# Nanobody designs against a DUF1653 domain-containing protein

Target, a DUF1653 domain-containing protein: MDTYEVVGCWFRHYKGGLYKVIGEVIHTETEEKLVTYEDQDGVLWARPKEMFFGNVAIDGKEIKRFTKIK

Starting nanobody, numbered sequentially along the chain: EVQLLESGGGEVQPGGSLRLSCAASGFTFSRYFMSWYRQAPGKQREWVSVILKDGDTFYAESVKGRFTISRDNAKNTLYLQMSSLRAEDTAVYYCAKINSNPPDDGGPDGNYWGQGTLVTVKP

Predicted starting complex, target first:
């Protein structure tokens, strides 16, 4: 997934929270790519890119961790 | 204490319309995103729509063009105007206050939910 295609888009976390993707950064120490996103209070968060766009396993089912809602 | 009280559900013929309301209390309503979810019998709860603090709205594809979410911050009330109703819209509809807690893969759902209001679209 190219993070730049979804900058400014809103995503719903599988537990119900909503977040806007702000961009992508590189973690200085690990060199891991992180997706940055903003919650409704304006707090910025970061998560490994593969986790942000990846799935979680819930009771043996694969569901998206974050689902684009527009 | 956060309280969300849905109303406006009922029975309706296909193609009909209903307006749902959610009276909110116990928090500063205007500072939170608000959402509607629904749960049909025997199915998992699914997201329907959300309205942001600035009034921007988003919809699940299955309801886009037929449902309109709105809010009245002065009355602490969330609305869902439903039109062109179909049998598959039959569900208990829930008002939700979206929480700002960090997303956590292992923790409980951080959103607050109302008790729900039943919408039945007759076959």
């Amino acid at each position: 997934m190219d993070t730049y295609e979804v900058v400014g888009c809103w995503f719903r976390h599988y537990k119900g929270g909503l977040y806007k993707v702000i961009g992508e950064v590189i973690h200085t120490e690990t060199e891991e790519k992180l997706v940055t996103y903003e919650d409704q209070d304006g707090v910025l968060w970061a998560r490994p890119k593969e986790m942000f766009f990846g799935n979680v396993a819930i009771d043996g089912k694969e569901i998206k961790r974050f689902t684009k809602i527009k | 204490e956060v309280q969300l009280l849905e109303s406006g559900g009922g029975e309706v013929q296909p193609g009909g319309s209903l307006r749902l309301s959610c009276a909110a209390s116990g928090f500063t309503f205007s500072r939170y995103f608000m959402s509607w979810y629904r749960q049909a019998p025997g199915k998992q709860r699914e997201w329907v729509s959300v309205i942001l603090k600035d009034g921007d709205t988003f919809y699940a594809e299955s309801v886009k063009g037929r449902f309109t979410i709105s809010r009245d911050n002065a009355k602490n009330t969330l609305y869902l105007q439903m039109s062109s109703l179909r049998a598959e819209d039959t569900a208990v509809y829930y008002c939700a206050k979206i929480n700002s807690n960090p997303p956590d893969d292992g923790g409980p759902d951080g959103n607050y939910w109302g008790q729900g209001t039943l919408v039945t679209v007759k076959p």

All structures and outcomes here were computed, so they are plausible predictions that no experiment has checked.

## CDR2 and the CDR3 loop

The first design combined V to K at position 50 in CDR2 with D to Y at position 105 in CDR3. Predicted affinity fell sharply. V50 had rested against target L18, and D105 had formed salt bridges with target R47 and R65. No reliable complex emerged, perhaps because a charge entered a hydrophobic contact while the arginines lost their partner.

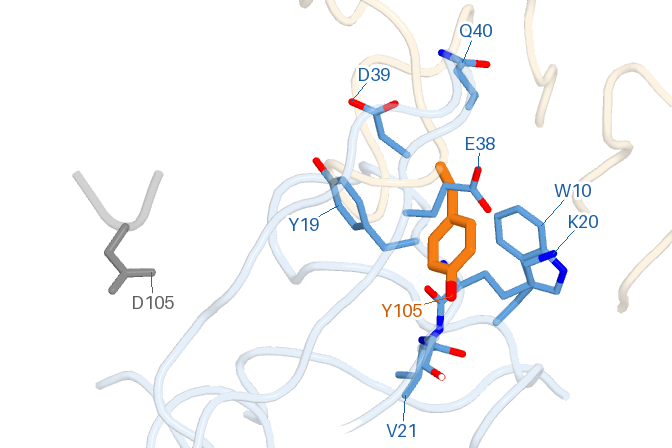
D to Y at position 105, overlaid on the earlier pose, with the old side chain gray, the new one orange and target residues including W10, Y19 and Q40 blue. The close-ups each come from a single predicted structure, whose polar contacts are dashed; a bond that most other predictions lack is treated as absent in the text.

With F to P at position 58 in CDR2 and I to F at position 98 in CDR3, the design ranked far lower. F58 had covered target W10, I69 and K70, while I98 had met target G17. The binder could not be placed reliably, so lost aromatic packing and crowding remained guesses.

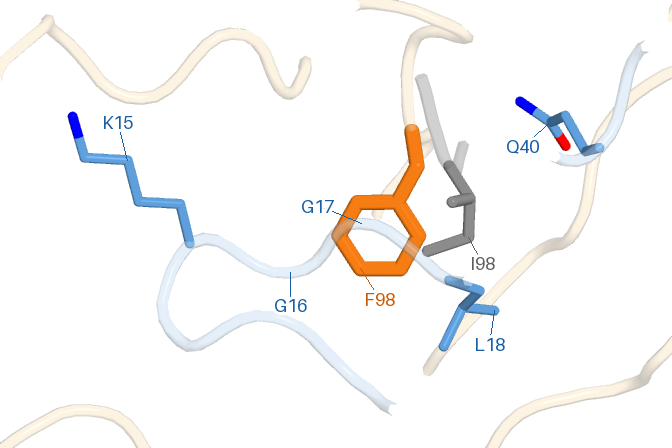
I to F at position 98, with target G17, L18 and Q40.

V to W at position 50 and P to V at position 103 lowered predicted affinity. W50 still reached target L18, but V103 traded proline's packing against target H13, Y19 and F66 for a backbone hydrogen bond to target K15. Binder S100 and D105 also lost polar contacts, suggesting that CDR3 had shifted.

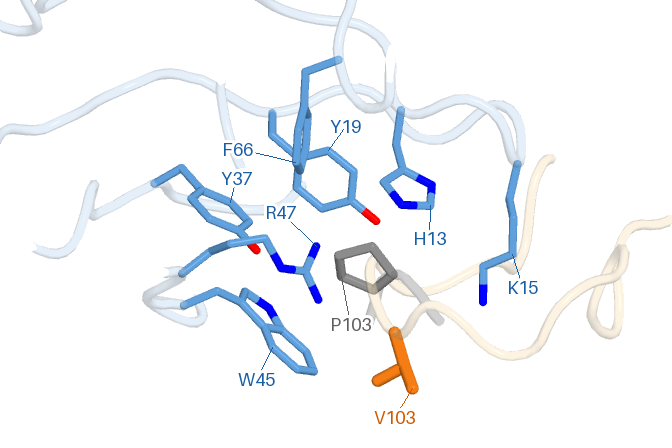
P to V at position 103, with target H13, K15, Y19 and F66.

D to S at position 104 and N to V at position 111, both in CDR3, raised predicted affinity. Each position lost a hydrogen bond: S104 only grazed the target, while V111 still lay against target G16. However, binder N99 gained a backbone bond to target Q40, and P103 added a bond to target H13 and packing against W45. The loop may have settled better. Both replacements entered the parent sequence.

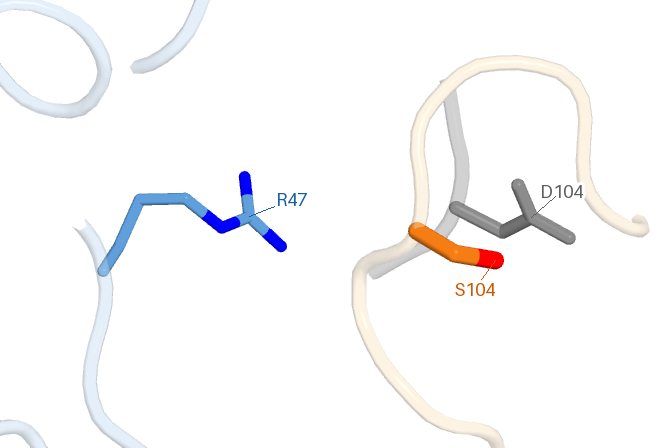
D to S at position 104, with target R47.

Next came L to W at position 52 in CDR2 and P to D at position 103, which ranked far below the parent sequence. L52 had touched target W10, and P103 had nestled among target H13, Y19, Y37 and W45. No dependable pose was found, but a carboxylate would plausibly suit that aromatic pocket poorly.

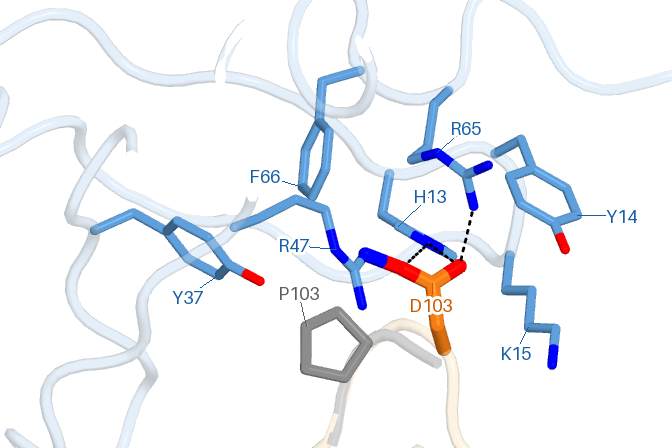
P to D at position 103, with target H13, Y37, R47 and F66.

## CDR3 beside target Q40, D41 and K15

Predicted affinity fell with N to H at position 99 and S to Q at position 100. H99 lacked the earlier backbone bond to target Q40. Serine had hydrogen-bonded to both target Q40 and D41, whereas glutamine, possibly too long for that arrangement, held only D41.

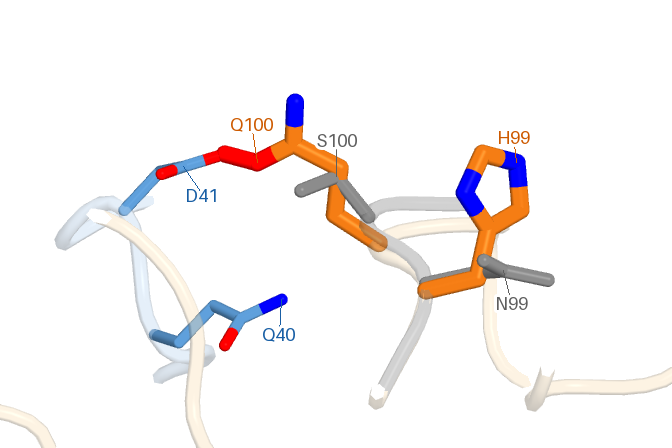
S to Q at position 100 and N to H at position 99, with target Q40 and D41.

A design carrying S to H at position 100 and G to Q at position 107 ranked lower. H100 leaned on target Q40 and D41 but hydrogen-bonded only to D41. Q107 preserved the backbone bond to target K15, making the missing Q40 bond a plausible cause.

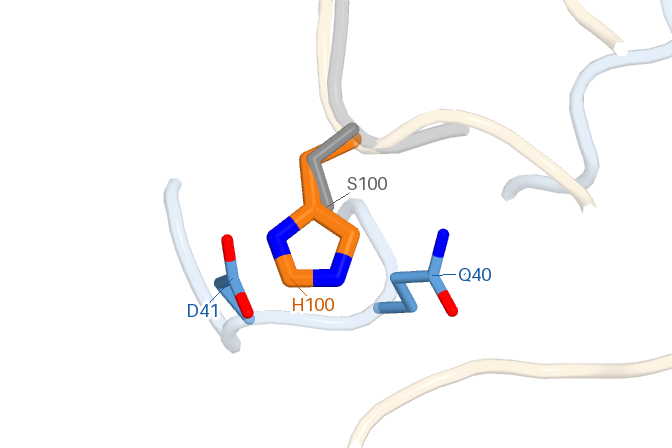
S to H at position 100, with target Q40 and D41.

With I to V at position 98 and N to G at position 101, predicted affinity rose. Position 98 kept its backbone bond to target Q40, while its packing moved from Q40 to target G17 and L18. G101 retained a backbone bond to target Y19 and added one to D39, perhaps because glycine allowed a closer approach. Both replacements were carried forward.

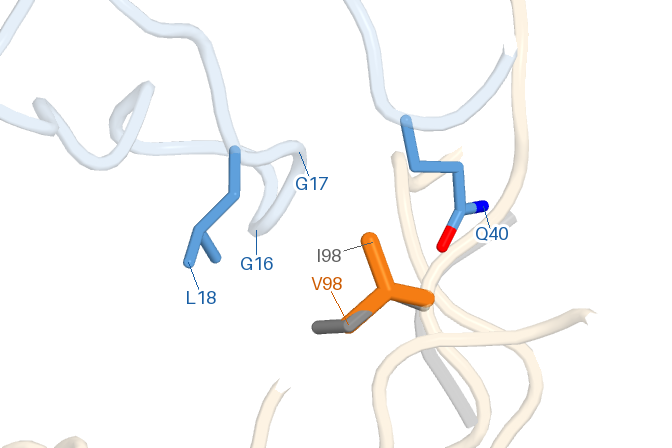
I to V at position 98, with target G17, L18 and Q40.

N to L at position 99, paired with G to D at position 110, ranked higher. Leucine, like the asparagine before it, hardly met target Q40. D110 kept the main-chain bond to target K15 and added packing against that lysine, where a negative charge may be welcome. Binder Y59 also gained a main-chain bond to target K70, although P103 and D105 shed some contacts. This design became the parent sequence.

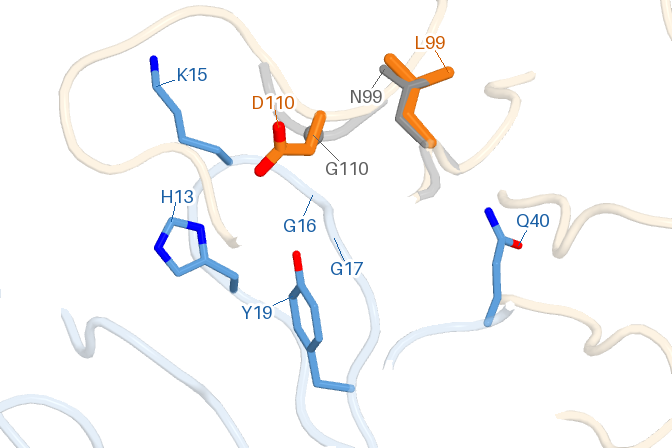
G to D at position 110 and N to L at position 99, with target K15, G16 and Q40.

V to A at position 98 and G to L at position 101 brought a large fall in predicted affinity. Alanine no longer reached target L18, and L101 lost the backbone bonds to target Y19 and D39. One side chain was probably too small and the other too bulky, though their effects were not separated.

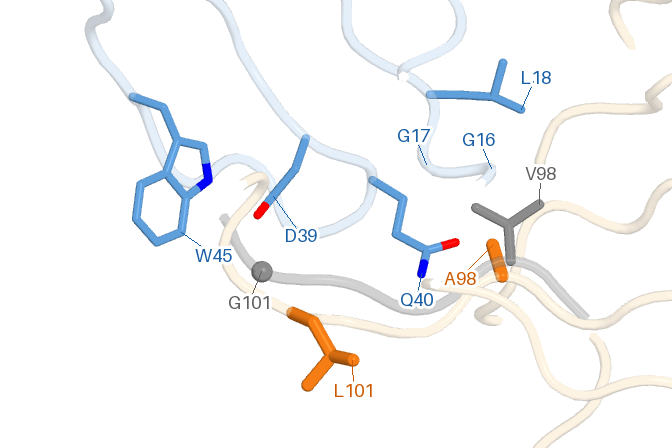
V to A at position 98 and G to L at position 101, with target L18, D39 and Q40.

The design with S to D at position 100 and D to F at position 109 ranked far lower. D100 still bonded to target Q40 but placed its negative charge beside target D41. F109 lay against target K15, where aspartate had made a salt bridge. Both replacements likely worsened the charge match.

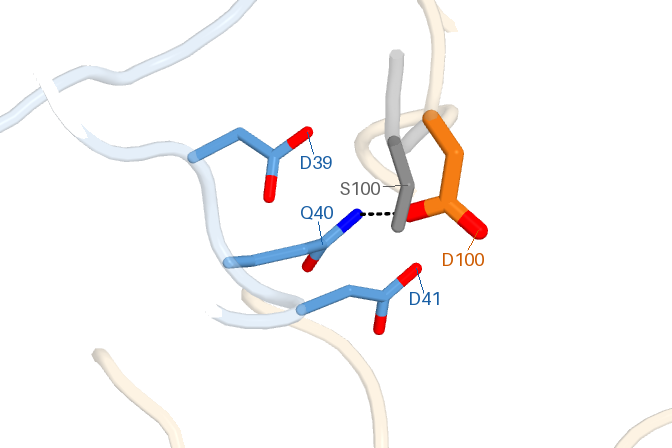
S to D at position 100, with target D39, Q40 and D41.

## CDR1, CDR2 and the length of CDR3

Predicted affinity fell steeply after F to W at position 33 in CDR1 and G to F at position 101. W33 reproduced the contacts with target W10, L18 and Q40. F101 kept the bond to target Y19 but lost the one to D39, and binder D109 lost its salt bridge. Bulk at position 101 may have displaced the loop, though a cost from tryptophan could not be excluded.

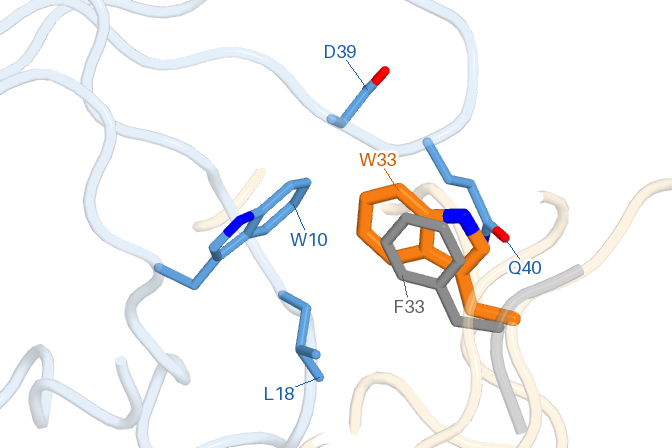
F to W at position 33, with target W10, L18 and Q40.

D to E at position 105 and G to S at position 106 left predicted affinity essentially unchanged. Glutamate preserved the salt bridges to target R47 and R65 and added contacts with Y14 and M51. S106 lost glycine's backbone bond to target Y14, and binder D109 lost its salt bridge. Gains and losses apparently balanced, and the parent sequence was retained.

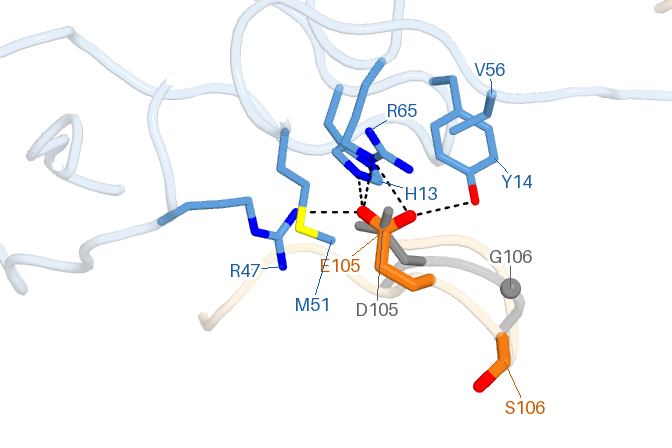
D to E at position 105 and G to S at position 106, with target Y14, R47 and R65.

Combining K to N at position 53 in CDR2 with V to S at position 98 gave a lower rank. The shorter N53 lacked lysine's hydrogen bond to the backbone of target Q40. S98 kept its own backbone bond but lost the packing against target L18, which likely favored a nonpolar partner.

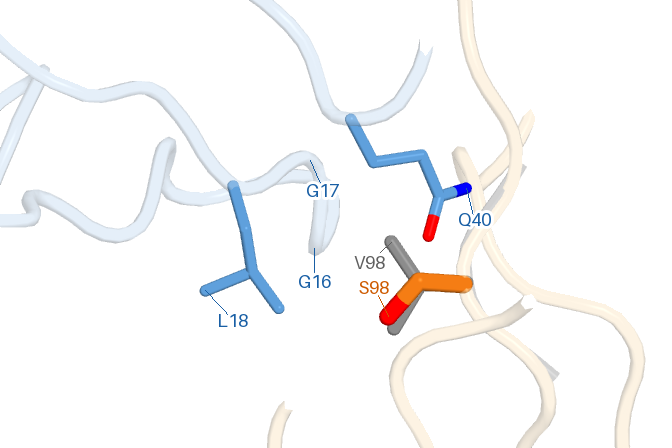
V to S at position 98, with target G17, L18 and Q40.

After V to I at position 50 and G to S at position 101, predicted affinity fell. Isoleucine met target L18 as valine had, but S101 lost the backbone bonds to target Y19 and D39. Even a small side chain seemed to disturb this stretch of CDR3.

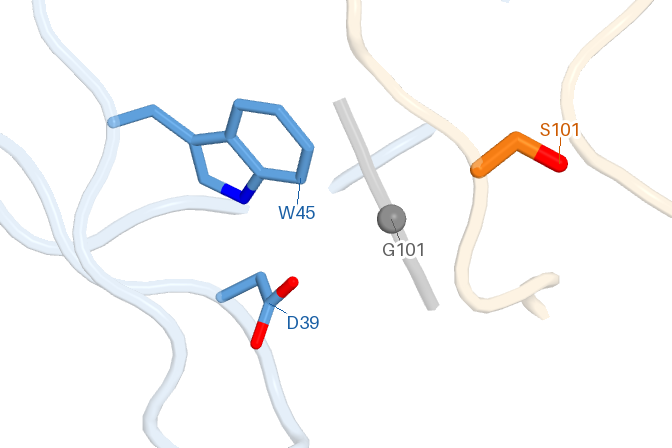
G to S at position 101, with target D39 and W45.

P to Y at position 102 together with D to Y at position 109 ranked lower. Y102 maintained contact with target W45 and gained a hydrogen bond to R47, while Y109 exchanged the salt bridge to target K15 for packing. That exchange, along with bonds lost by binder Y59, G101 and D105, may have outweighed the gains.

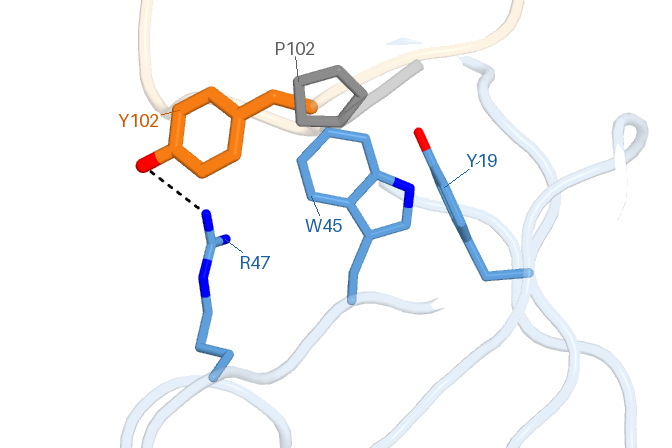
P to Y at position 102, with target Y19, W45 and R47.

With V to P at position 98 and S to N at position 100, predicted affinity fell a long way. P98 lost both the packing against target L18 and the backbone bond to Q40, consistent with proline having no amide hydrogen to donate. N100 only brushed target D41 and made neither of serine's hydrogen bonds.

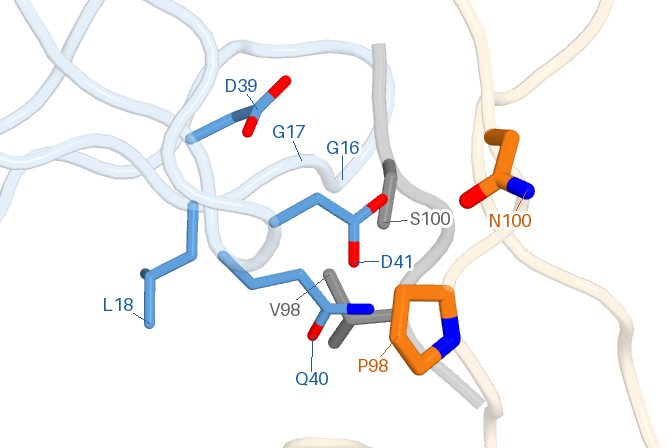
S to N at position 100 and V to P at position 98, with target L18, Q40 and D41.

## The whole interface

The best design ranked far higher than the start and had a confidently predicted interface. It carried V98, L99, G101, S104, D110 and V111, all in CDR3. These arrived in pairs, so none could be credited alone.

Its sequence: EVQLLESGGGEVQPGGSLRLSCAASGFTFSRYFMSWYRQAPGKQREWVSVILKDGDTFYAESVKGRFTISRDNAKNTLYLQMSSLRAEDTAVYYCAKVLSGPPSDGGPDDVYWGQGTLVTVKP

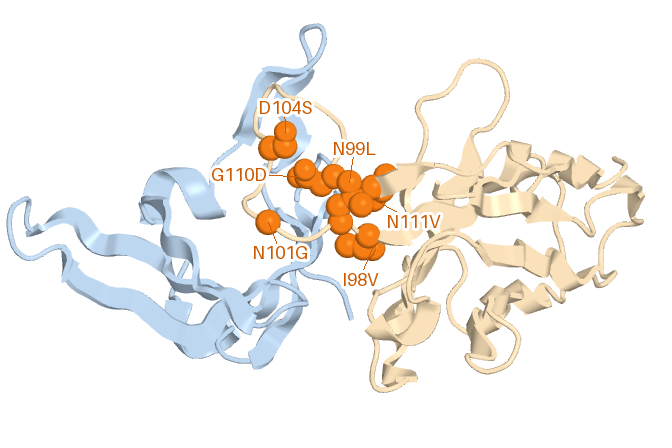
The whole final complex, with the target pale blue, the binder pale orange and side chains that differ from the start as orange spheres.

The predictions favored keeping hydrophobic binder residues F33, W47, V50, L52 and F58 over the target surface around W10, L18 and I69, with binder K53 reaching target Q40. In CDR3 they favored a compact, branched valine at 98 against target L18, serine at 100 bridging target Q40 and D41, and glycine at 101 for backbone bonding. Prolines at 102 and 103 suited the target's aromatic patch. Acidic side chains matched its basic residues: aspartate or glutamate at 105 for target R47 and R65, and aspartates at 109 and 110 beside target K15.

Within the limits of paired replacements, the predictions argued against charge at 50 or 103, an acid or other larger residue at 100, any side chain at 101, and removing the acids at 105 or 109. At 98, they disfavored aromatic bulk, proline and side chains too small to reach target L18.